# A nanobody against a DUF3037 domain-containing protein

Our target is a DUF3037 domain-containing protein from the Terrabacteria group.

Target sequence: MPDLHSFDYTIVRVVPRPERGECVNVGVILYSREANFLGGIVEPDWTRIAALDPTLDHDEIARQLQYLENVIAGEKSAGPIAQMPASKRFHWLSGPRSTVVQVSPMHSGLTDDPEASLRRLVKTMVKV

Starting nanobody, numbered sequentially along the chain: QVQLVETGGGLVQAGGSLRLSCAASGNISSIDAMGWFRQAPGKQRELVAAILSNGRTYYADSVKGRFTISRDNTKGSVYLQMNSLKPEDTAVYYCAADEFGGGSYEFDYWGRGTQVTVSS

Folding the sequences together gives this model.
């Protein structure tokens, strides 16, 4: 049987006006130190994003989401954050931002397969 | 709906022991994972120990060998025996539970927490 590991995750959100409390979930980032796993899946639904606020800059949001994916993957060409160890990359990824792309509060769980947990969370938290 | 109620917290000297209890009520037949998180002031909440309905357990490295989790599936109760307590174990301890998840548990149900204080 695979070992059980703790993990942390955060939800990636598009939040046009945070004072209104409205958002669209667009991804999940999941980290398990014990399983040596940092992963993420970013799947924006541009129809839902546009319905939330049609004035949003699609290209800017797409660039921000691509940068998050590069940091998750540790893509060295994405700059110094992406070159950090996974624990520090996740700390940065899960931190507060002053942009329309935000993250949820961190949550913790238990898994014997972090990659499967990531896919399940995307299914339940991001997809309709 | 599942409701969780913790008991057994308190003040204890370093090296001492406490036993935490958590009673689940409501639709407990759907619960697979039960466990304990803790949160010290200024720190993030962390998973301490968990037990699945099939008896599999998890322990954080910081508590292995000192803490033992156990479970009564018929009562919907989970217990945490905490031995050899250290000041670093001081925190609010939360009972948490999750429904069947196929090996993945995000803990949707939470108790209100019970304070554990370990004095040096």
């Amino acid at each position: 049987m695979p070992d059980l590991h703790s993990f942390d995750y955060t939800i990636v959100r598009v939040v046009p006006r945070p004072e209104r409390g409205e958002c669209v979930n667009v991804g999940v980032i999941l980290y398990s130190r014990e399983a040596n796993f940092l992963g993420g899946i970013v799947e924006p639904d541009w129809t839902r994003i546009a319905a939330l606020d049609p004035t949003l800059d699609h290209d800017e949001i797409a660039r921000q989401l691509q940068y998050l994916e590069n940091v998750i993957a540790g893509e060295k060409s994405a700059g110094p954050i992406a070159q950090m160890p996974a624990s520090k990359r996740f700390h940065w990824l899960s931190g507060p931002r002053s942009t329309v792309v935000q993250v949820s509060p961190m949550h913790s769980g238990l898994t014997d397969d972090p990659e499967a947990s990531l896919r399940r969370l995307v299914k339940t938290m991001v997809k309709v | 709906q599942v409701q969780l109620v913790e008991t057994g917290g308190g003040l204890v000297q370093a090296g001492g022991s406490l036993r935490l209890s958590c009673a689940a009520s409501g639709n407990i037949s759907s619960i697979d994972a039960m466990g304990w998180f803790r949160q010290a002031p200024g720190k993030q909440r962390e998973l301490v120990a968990a037990i699945l309905s099939n008896g599999r357990t998890y322990y954080a490295d910081s508590v292995k060998g000192r803490f033992t989790i156990s479970r009564d599936n018929t009562k919907g109760s989970v217990y945490l025996q905490m031995n050899s307590l250290k000041p670093e174990d001081t925190a609010v301890y939360y009972c948490a539970a999750d429904e069947f998840g196929g090996g993945s548990y995000e803990f949707d149900y939470w108790g209100r927490g019970t304070q554990v204080t370990v004095s040096s």

Every structure and binding effect we discuss is computed rather than measured.

## Around target Phe7 and Tyr9

In trial 1 we change the binder's tyrosine 58 to aspartate and glutamate 106 to leucine, and the predicted strength of binding shrinks sharply. No reliable complex emerges, so we have only the old contacts to read. Tyr58, in CDR2, rests against target Leu4 and Leu110 and hydrogen-bonds to target Ser6 and Glu34. Aspartate would remove the ring and bring like charges together, a plausible cause, though Glu106 in CDR3 also changes. The starting design remains our template, the best so far.

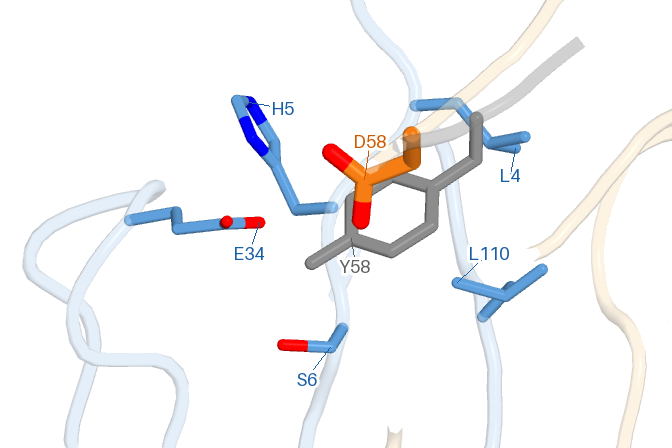
Tyrosine 58 to aspartate near target Leu4, Ser6, Glu34 and Leu110, with the old side chain gray, the new one orange and target residues blue. Throughout, dashed lines are the polar contacts of just the one model drawn; the text counts only contacts that most of the models share.

Trial 2 takes serine 104 to alanine and glutamate 106 to serine, which together are predicted to boost binding. Position 104 trades a hydrogen bond to target Ser117 for close contact with that residue and target Leu121. Glu106 had lain against target Phe7, Tyr9 and Leu121, an awkward setting for a charge; Ser106 instead hydrogen-bonds to Tyr9. The binder's Phe107 also gains a backbone bond to target Ser108. Both mutations enter the template.

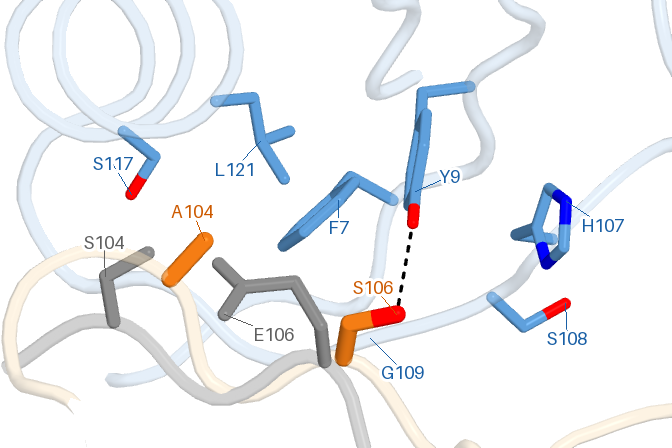
Glutamate 106 to serine and serine 104 to alanine, with target Phe7, Tyr9, Ser117 and Leu121.

Given asparagine 54 to serine and serine 106 to leucine in trial 3, the model would expect binding that is greatly diminished. Position 54, in CDR2, makes no lasting contact in either form. Leu106 gives up the bond to target Tyr9 and settles against target Phe7 and Leu121, while the binder's Ala104 loses touch with Leu121. That looks like a reasonable exchange, and the contacts do not explain so large a drop.

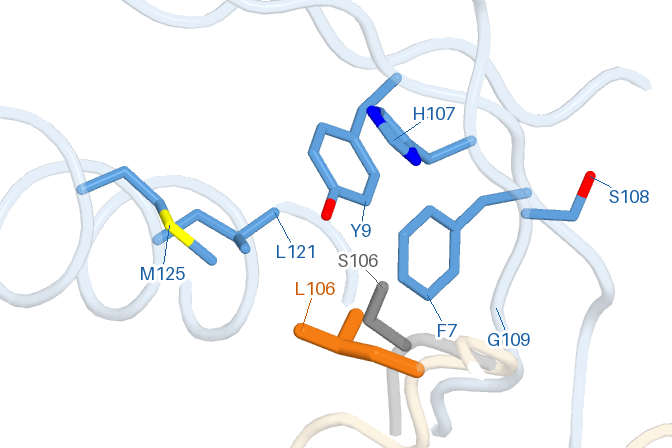
Serine 106 to leucine, with target Phe7, Tyr9 and Leu121.

For trial 4's variant, alanine 104 to proline with tyrosine 105 to lysine, predicted binding falls steeply. Tyr105 had held target Leu110 through both close contact and a backbone hydrogen bond; lysine only grazes it. Pro104 sits farther along the target helix, toward Thr124 and Met125, and the binder's Ser106 loses its bond to target Tyr9. CDR3 seems to have slipped, and either mutation could be responsible.

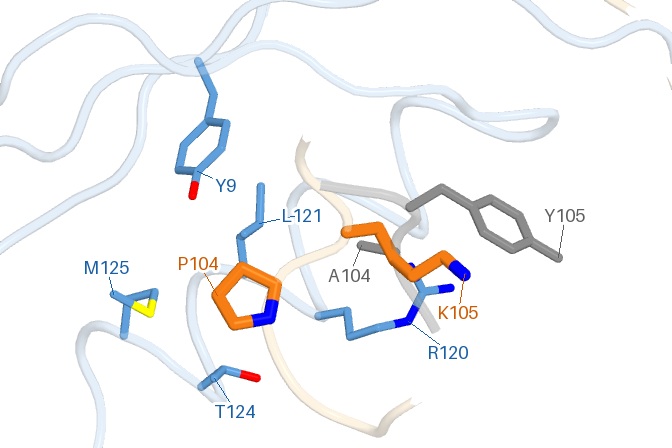
Alanine 104 to proline and tyrosine 105 to lysine, with the old binder laid onto the new pose, near target Tyr9, Leu121, Thr124 and Met125.

## Where CDR2 and CDR3 meet the target

Trial 5 combines arginine 56 to proline, threonine 57 to alanine, tyrosine 58 to phenylalanine and glycine 102 to alanine, a set predicted to reduce binding severely. The model cannot place this binder with confidence. In the template, Arg56 bonds to the backbone of target Pro2 and forms a salt bridge with target Asp112. Proline's side chain can do neither, and phenylalanine lacks the hydroxyl that reaches target Glu34. These are plausible losses, but we cannot apportion blame.

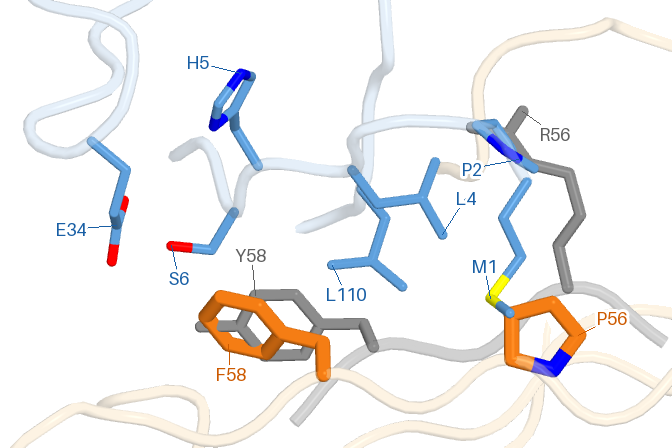
Tyrosine 58 to phenylalanine and arginine 56 to proline, with target Pro2, Leu4, Glu34 and Leu110.

Given leucine 52 to aspartate and tyrosine 105 to asparagine in trial 6, we would expect much weaker binding. The binder's Leu52 had nestled against target Leu4, and its Tyr105 against target Leu110. Both replacements merely skim those partners, and the backbone bond at 105 disappears. Small polar side chains probably cover these leucines poorly.

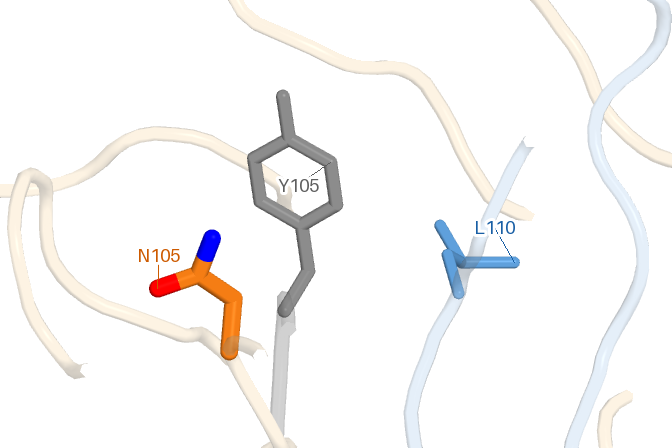
Tyrosine 105 to asparagine, with target Leu110.

Trial 7 pairs aspartate 98 to alanine with serine 106 to leucine, and the predicted strength of binding grows. Leu106 again exchanges the bond to target Tyr9 for hydrophobic contact with target Phe7 and Leu121. Position 98 has no persistent target contact before or after, so any effect is presumably indirect, perhaps on the shape of CDR3. Notice that the same leucine mutation fared badly in trial 3, so its company matters. We carry both mutations forward.

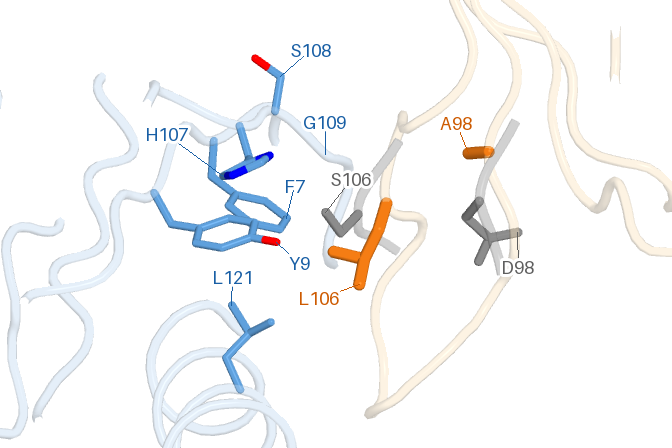
Serine 106 to leucine and aspartate 98 to alanine, with target Phe7, Tyr9 and Leu121.

In trial 8, leucine 52 to tyrosine, tyrosine 58 to arginine, leucine 106 to asparagine and phenylalanine 107 to leucine are together predicted to reduce binding heavily. No dependable binding position is found. The original side chains all meet greasy parts of the target: 52 and 58 at Leu4, 106 at Phe7, and 107 at Leu110. Reshaping them simultaneously may leave too little that fits.

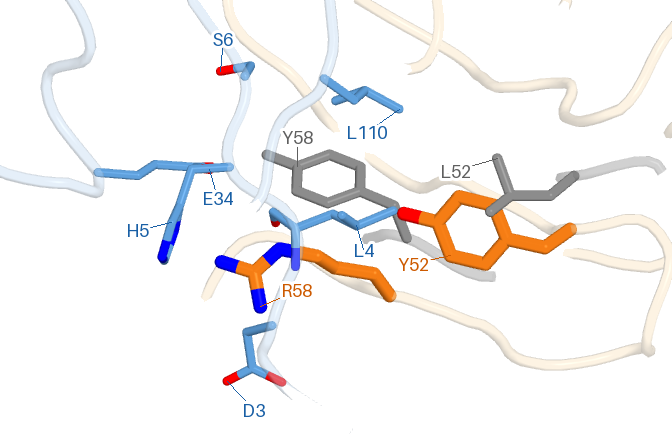
Tyrosine 58 to arginine and leucine 52 to tyrosine, with target Asp3, Leu4, Glu34 and Leu110.

## The CDR3 glycines and the target helix

Given glycine 103 to isoleucine and tyrosine 105 to tryptophan in trial 9, the model would expect binding that is essentially unaltered. Isoleucine leans on target Ala116, Ser117 and Arg120, where glycine made little contact. Tryptophan preserves the hold on target Leu110, backbone bond included, and extends to target Leu4 and Thr111. There seems to be room for both, but more contact brings no clear gain, and we keep the template.

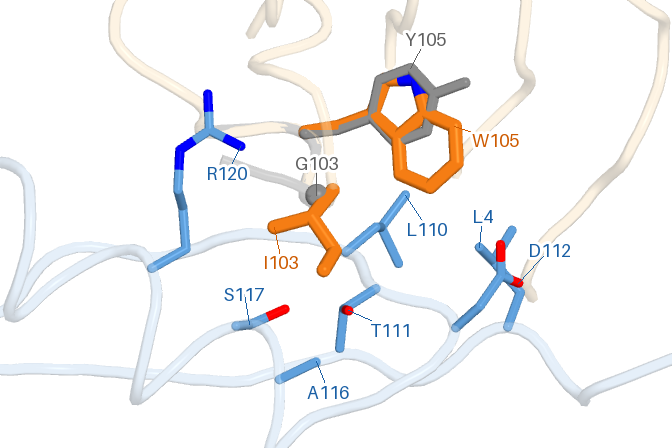
Tyrosine 105 to tryptophan and glycine 103 to isoleucine, with target Leu4, Leu110, Ala116 and Arg120.

For trial 10's variant, alanine 50 to aspartate with glycine 102 to arginine, computed binding shrinks markedly. Asp50, in CDR2, presses a charge against target Leu110, which alanine had only brushed. Arg102 gains a backbone bond to target Arg120 but brings positive charges together. Meanwhile the binder's Leu47 loses target Leu110, and its Arg56 loses target Pro2 and Leu4. Either new charge may be unsettling the fit.

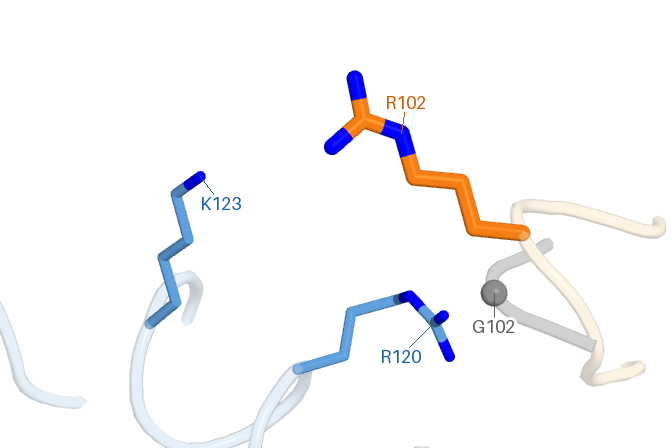
Glycine 102 to arginine, with the old binder laid onto the new pose, near target Arg120 and Lys123.

Trial 11 brings glycine 102 to leucine, glycine 103 to arginine, tyrosine 105 to valine and phenylalanine 107 to tyrosine, with a large predicted reduction in binding. There is no trustworthy complex to inspect. The glycines lay lightly against target Ser117 and Arg120, while the aromatics paired with the target strand at Ser108 and Leu110. Stiffening the loop while altering both rings could disrupt that pairing.

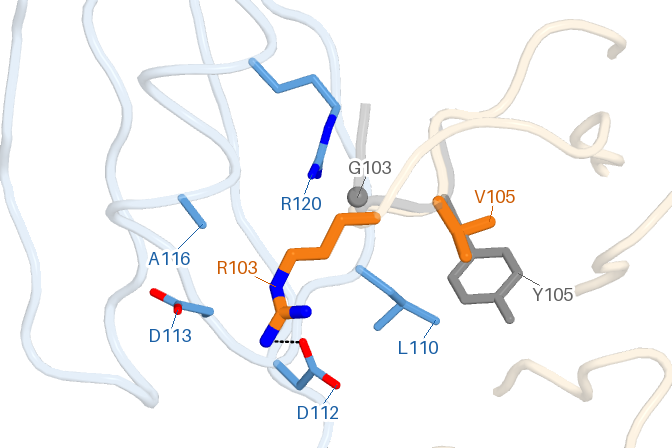
Glycine 103 to arginine and tyrosine 105 to valine, with target Leu110, Asp112 and Arg120.

## Around target Leu110

Given tyrosine 58 to arginine and phenylalanine 107 to leucine in trial 12, expected binding is greatly diminished. Arg58 finds a salt bridge to target Asp3 and a bond to the backbone of target Leu4, but abandons target Glu34 and Leu110. Leu107 retains phenylalanine's contacts, although the binder's Phe37 loses target Ser108 and its Leu106 loses target Phe7. The new polar bonds apparently cannot make up for losing the two rings.

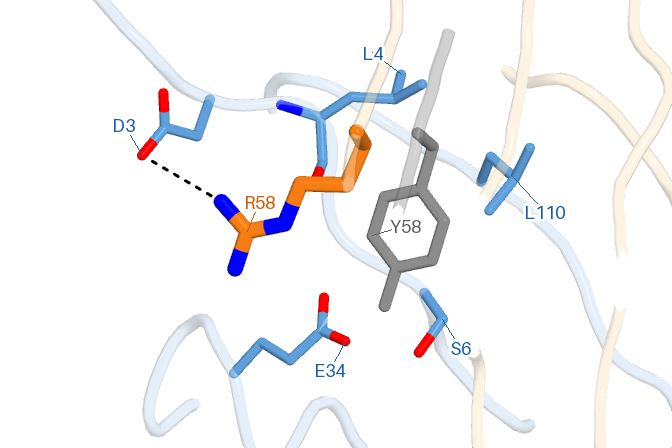
Tyrosine 58 to arginine, with target Asp3, Leu4, Glu34 and Leu110.

With alanine 50 to arginine and glycine 102 to alanine in trial 13, predicted binding drops a long way. Ala102 hardly reaches target Arg120, much like the glycine. Arg50 pushes against target Leu110, the binder's Tyr58 loses that leucine, and its Arg56 lets go of target Pro2 and Leu4. Together with trial 10, this suggests that a larger, charged residue at 50 crowds its neighbours.

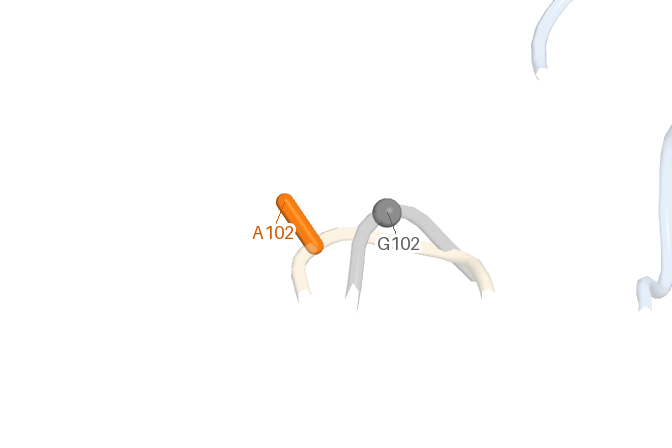
Glycine 102 to alanine, with the old binder laid onto the new pose and no target residue close enough to draw.

In trial 14, tyrosine 58 to asparagine and tyrosine 105 to aspartate are predicted to reduce binding. Asn58 still bonds to target Glu34, still touches target Leu110, and adds a bond to target Leu4's backbone. Asp105 keeps its backbone bond to Leu110 but no longer covers the side chain, and the binder's Leu47 loses that contact too. With the hydrogen bonds surviving, lost hydrophobic cover is the likelier cost.

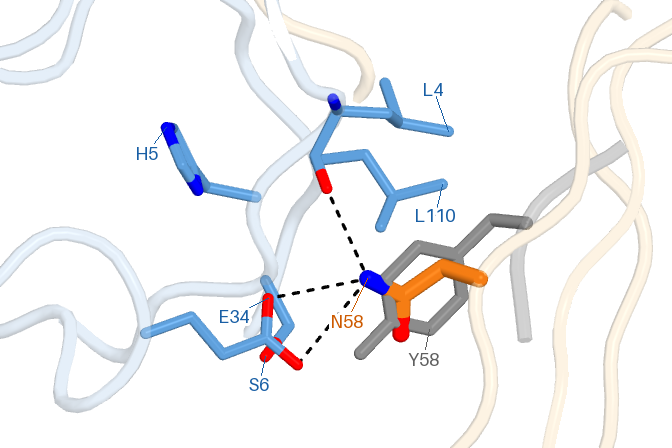
Tyrosine 58 to asparagine, with target Leu4, Glu34 and Leu110.

Given trial 15's tyrosine 58 to histidine, tyrosine 105 to valine, phenylalanine 107 to tryptophan and aspartate 108 to isoleucine, the model would expect far weaker binding. It settles on no convincing complex. Asp108 had only skirted target His107, but the binder's aromatics at 58, 105 and 107 all surrounded target Leu110. Resizing them together may spoil that enclosure.

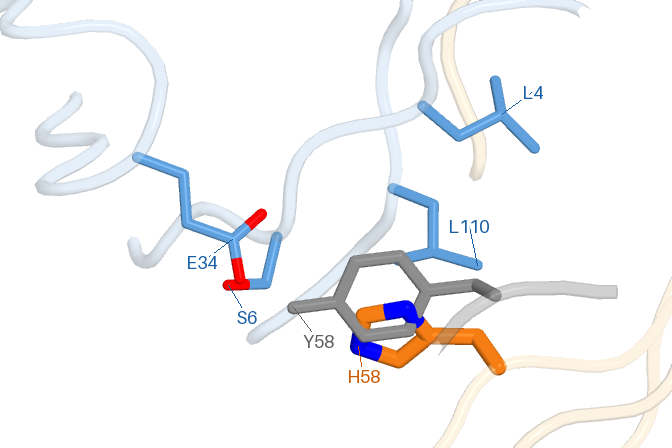
Tyrosine 58 to histidine, with target Leu4, Ser6, Glu34 and Leu110.

## CDR3 beside target Arg120

For trial 16's variant, glycine 102 to aspartate with leucine 106 to threonine, the predicted strength of binding shrinks. Asp102 makes a salt bridge with target Arg120. Thr106, however, touches target Tyr9 in place of Phe7 and Leu121, and the binder's Ala104 also loses Phe7. A salt bridge near water often earns little, and this one may not repay uncovering the hydrophobic patch.

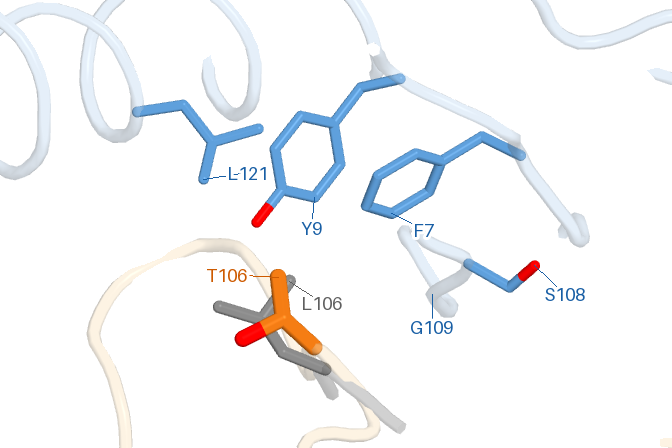
Leucine 106 to threonine, with target Phe7, Tyr9 and Leu121.

In trial 17, asparagine 54 to serine, glycine 102 to alanine, alanine 104 to methionine and aspartate 108 to alanine are together predicted to boost binding. Where Ala104 touched only target Phe7, the long, flexible methionine also reaches target Ser117, Arg120 and Leu121. Ala102 now rests against Arg120 and bonds to it through the backbone. The binder's Ser54 and Ala108 make no sustained contact. Filling the space between strand and helix is an attractive explanation, though no variant isolates it. The whole set joins the template.

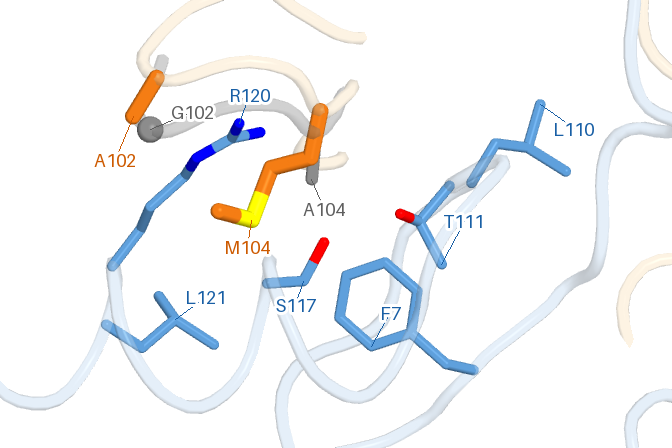
Alanine 104 to methionine and glycine 102 to alanine, with target Phe7, Ser117, Arg120 and Leu121.

Given glycine 103 to threonine and tyrosine 105 to asparagine in trial 18, expected binding is diminished. Thr103, like glycine, only grazes target Thr111 and Arg120. Asn105 retains the backbone bond to target Leu110 but loses the ring's close contact, and the binder's Ala102 disengages from Arg120. Again, the backbone bond alone appears insufficient at 105.

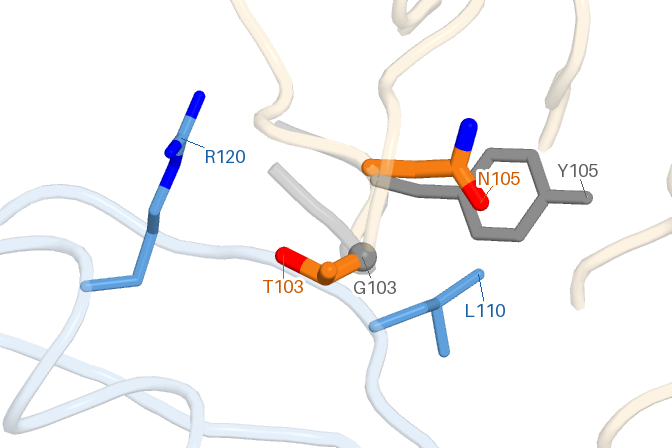
Tyrosine 105 to asparagine and glycine 103 to threonine, with target Leu110 and Arg120.

## What the target wants

The best design overall comes from trial 17, with a confidently modelled interface and far better predicted binding than the start. It carries Ser54, Ala98, Ala102, Met104, Leu106 and Ala108.

Final sequence: QVQLVETGGGLVQAGGSLRLSCAASGNISSIDAMGWFRQAPGKQRELVAAILSSGRTYYADSVKGRFTISRDNTKGSVYLQMNSLKPEDTAVYYCAAAEFGAGMYLFAYWGRGTQVTVSS

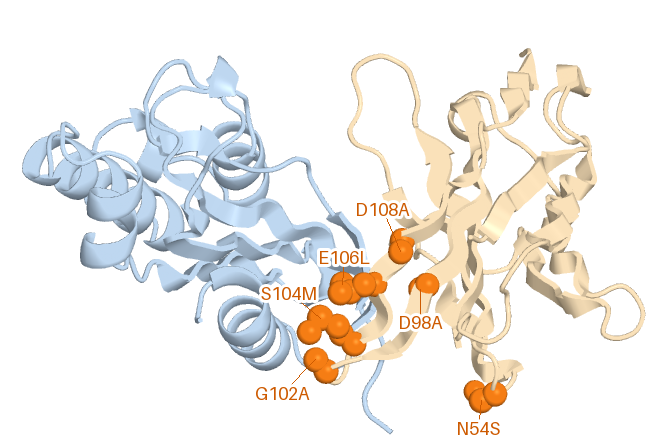
The whole final complex, with the target pale blue, the binder pale orange and side chains that differ from the start as orange spheres.

The predictions favor a CDR3 that pairs its backbone, at 105 and 107, with target Leu110 and Ser108, and aromatic side chains around that leucine. That means Tyr58, which also bonds to target Glu34, Phe107, and tyrosine at 105, where tryptophan seems tolerated. In the binder's framework, Phe37, Arg45 and Leu47 support the same strand. In CDR2, Leu52 and Arg56 hold the target's N-terminal loop.

Toward target Phe7 and Leu121, they favor flexible hydrophobic side chains, methionine at 104 and, in the right company, leucine at 106, with a small alanine at 102 beside target Arg120. Each improvement also removes an acidic residue from CDR3, though never as its only mutation.

They disfavor charges at 50 and 52, replacing Tyr58, small or polar side chains at 105, and trading hydrophobic cover for a salt bridge. Because the mutations always come in groups, these preferences remain inferences.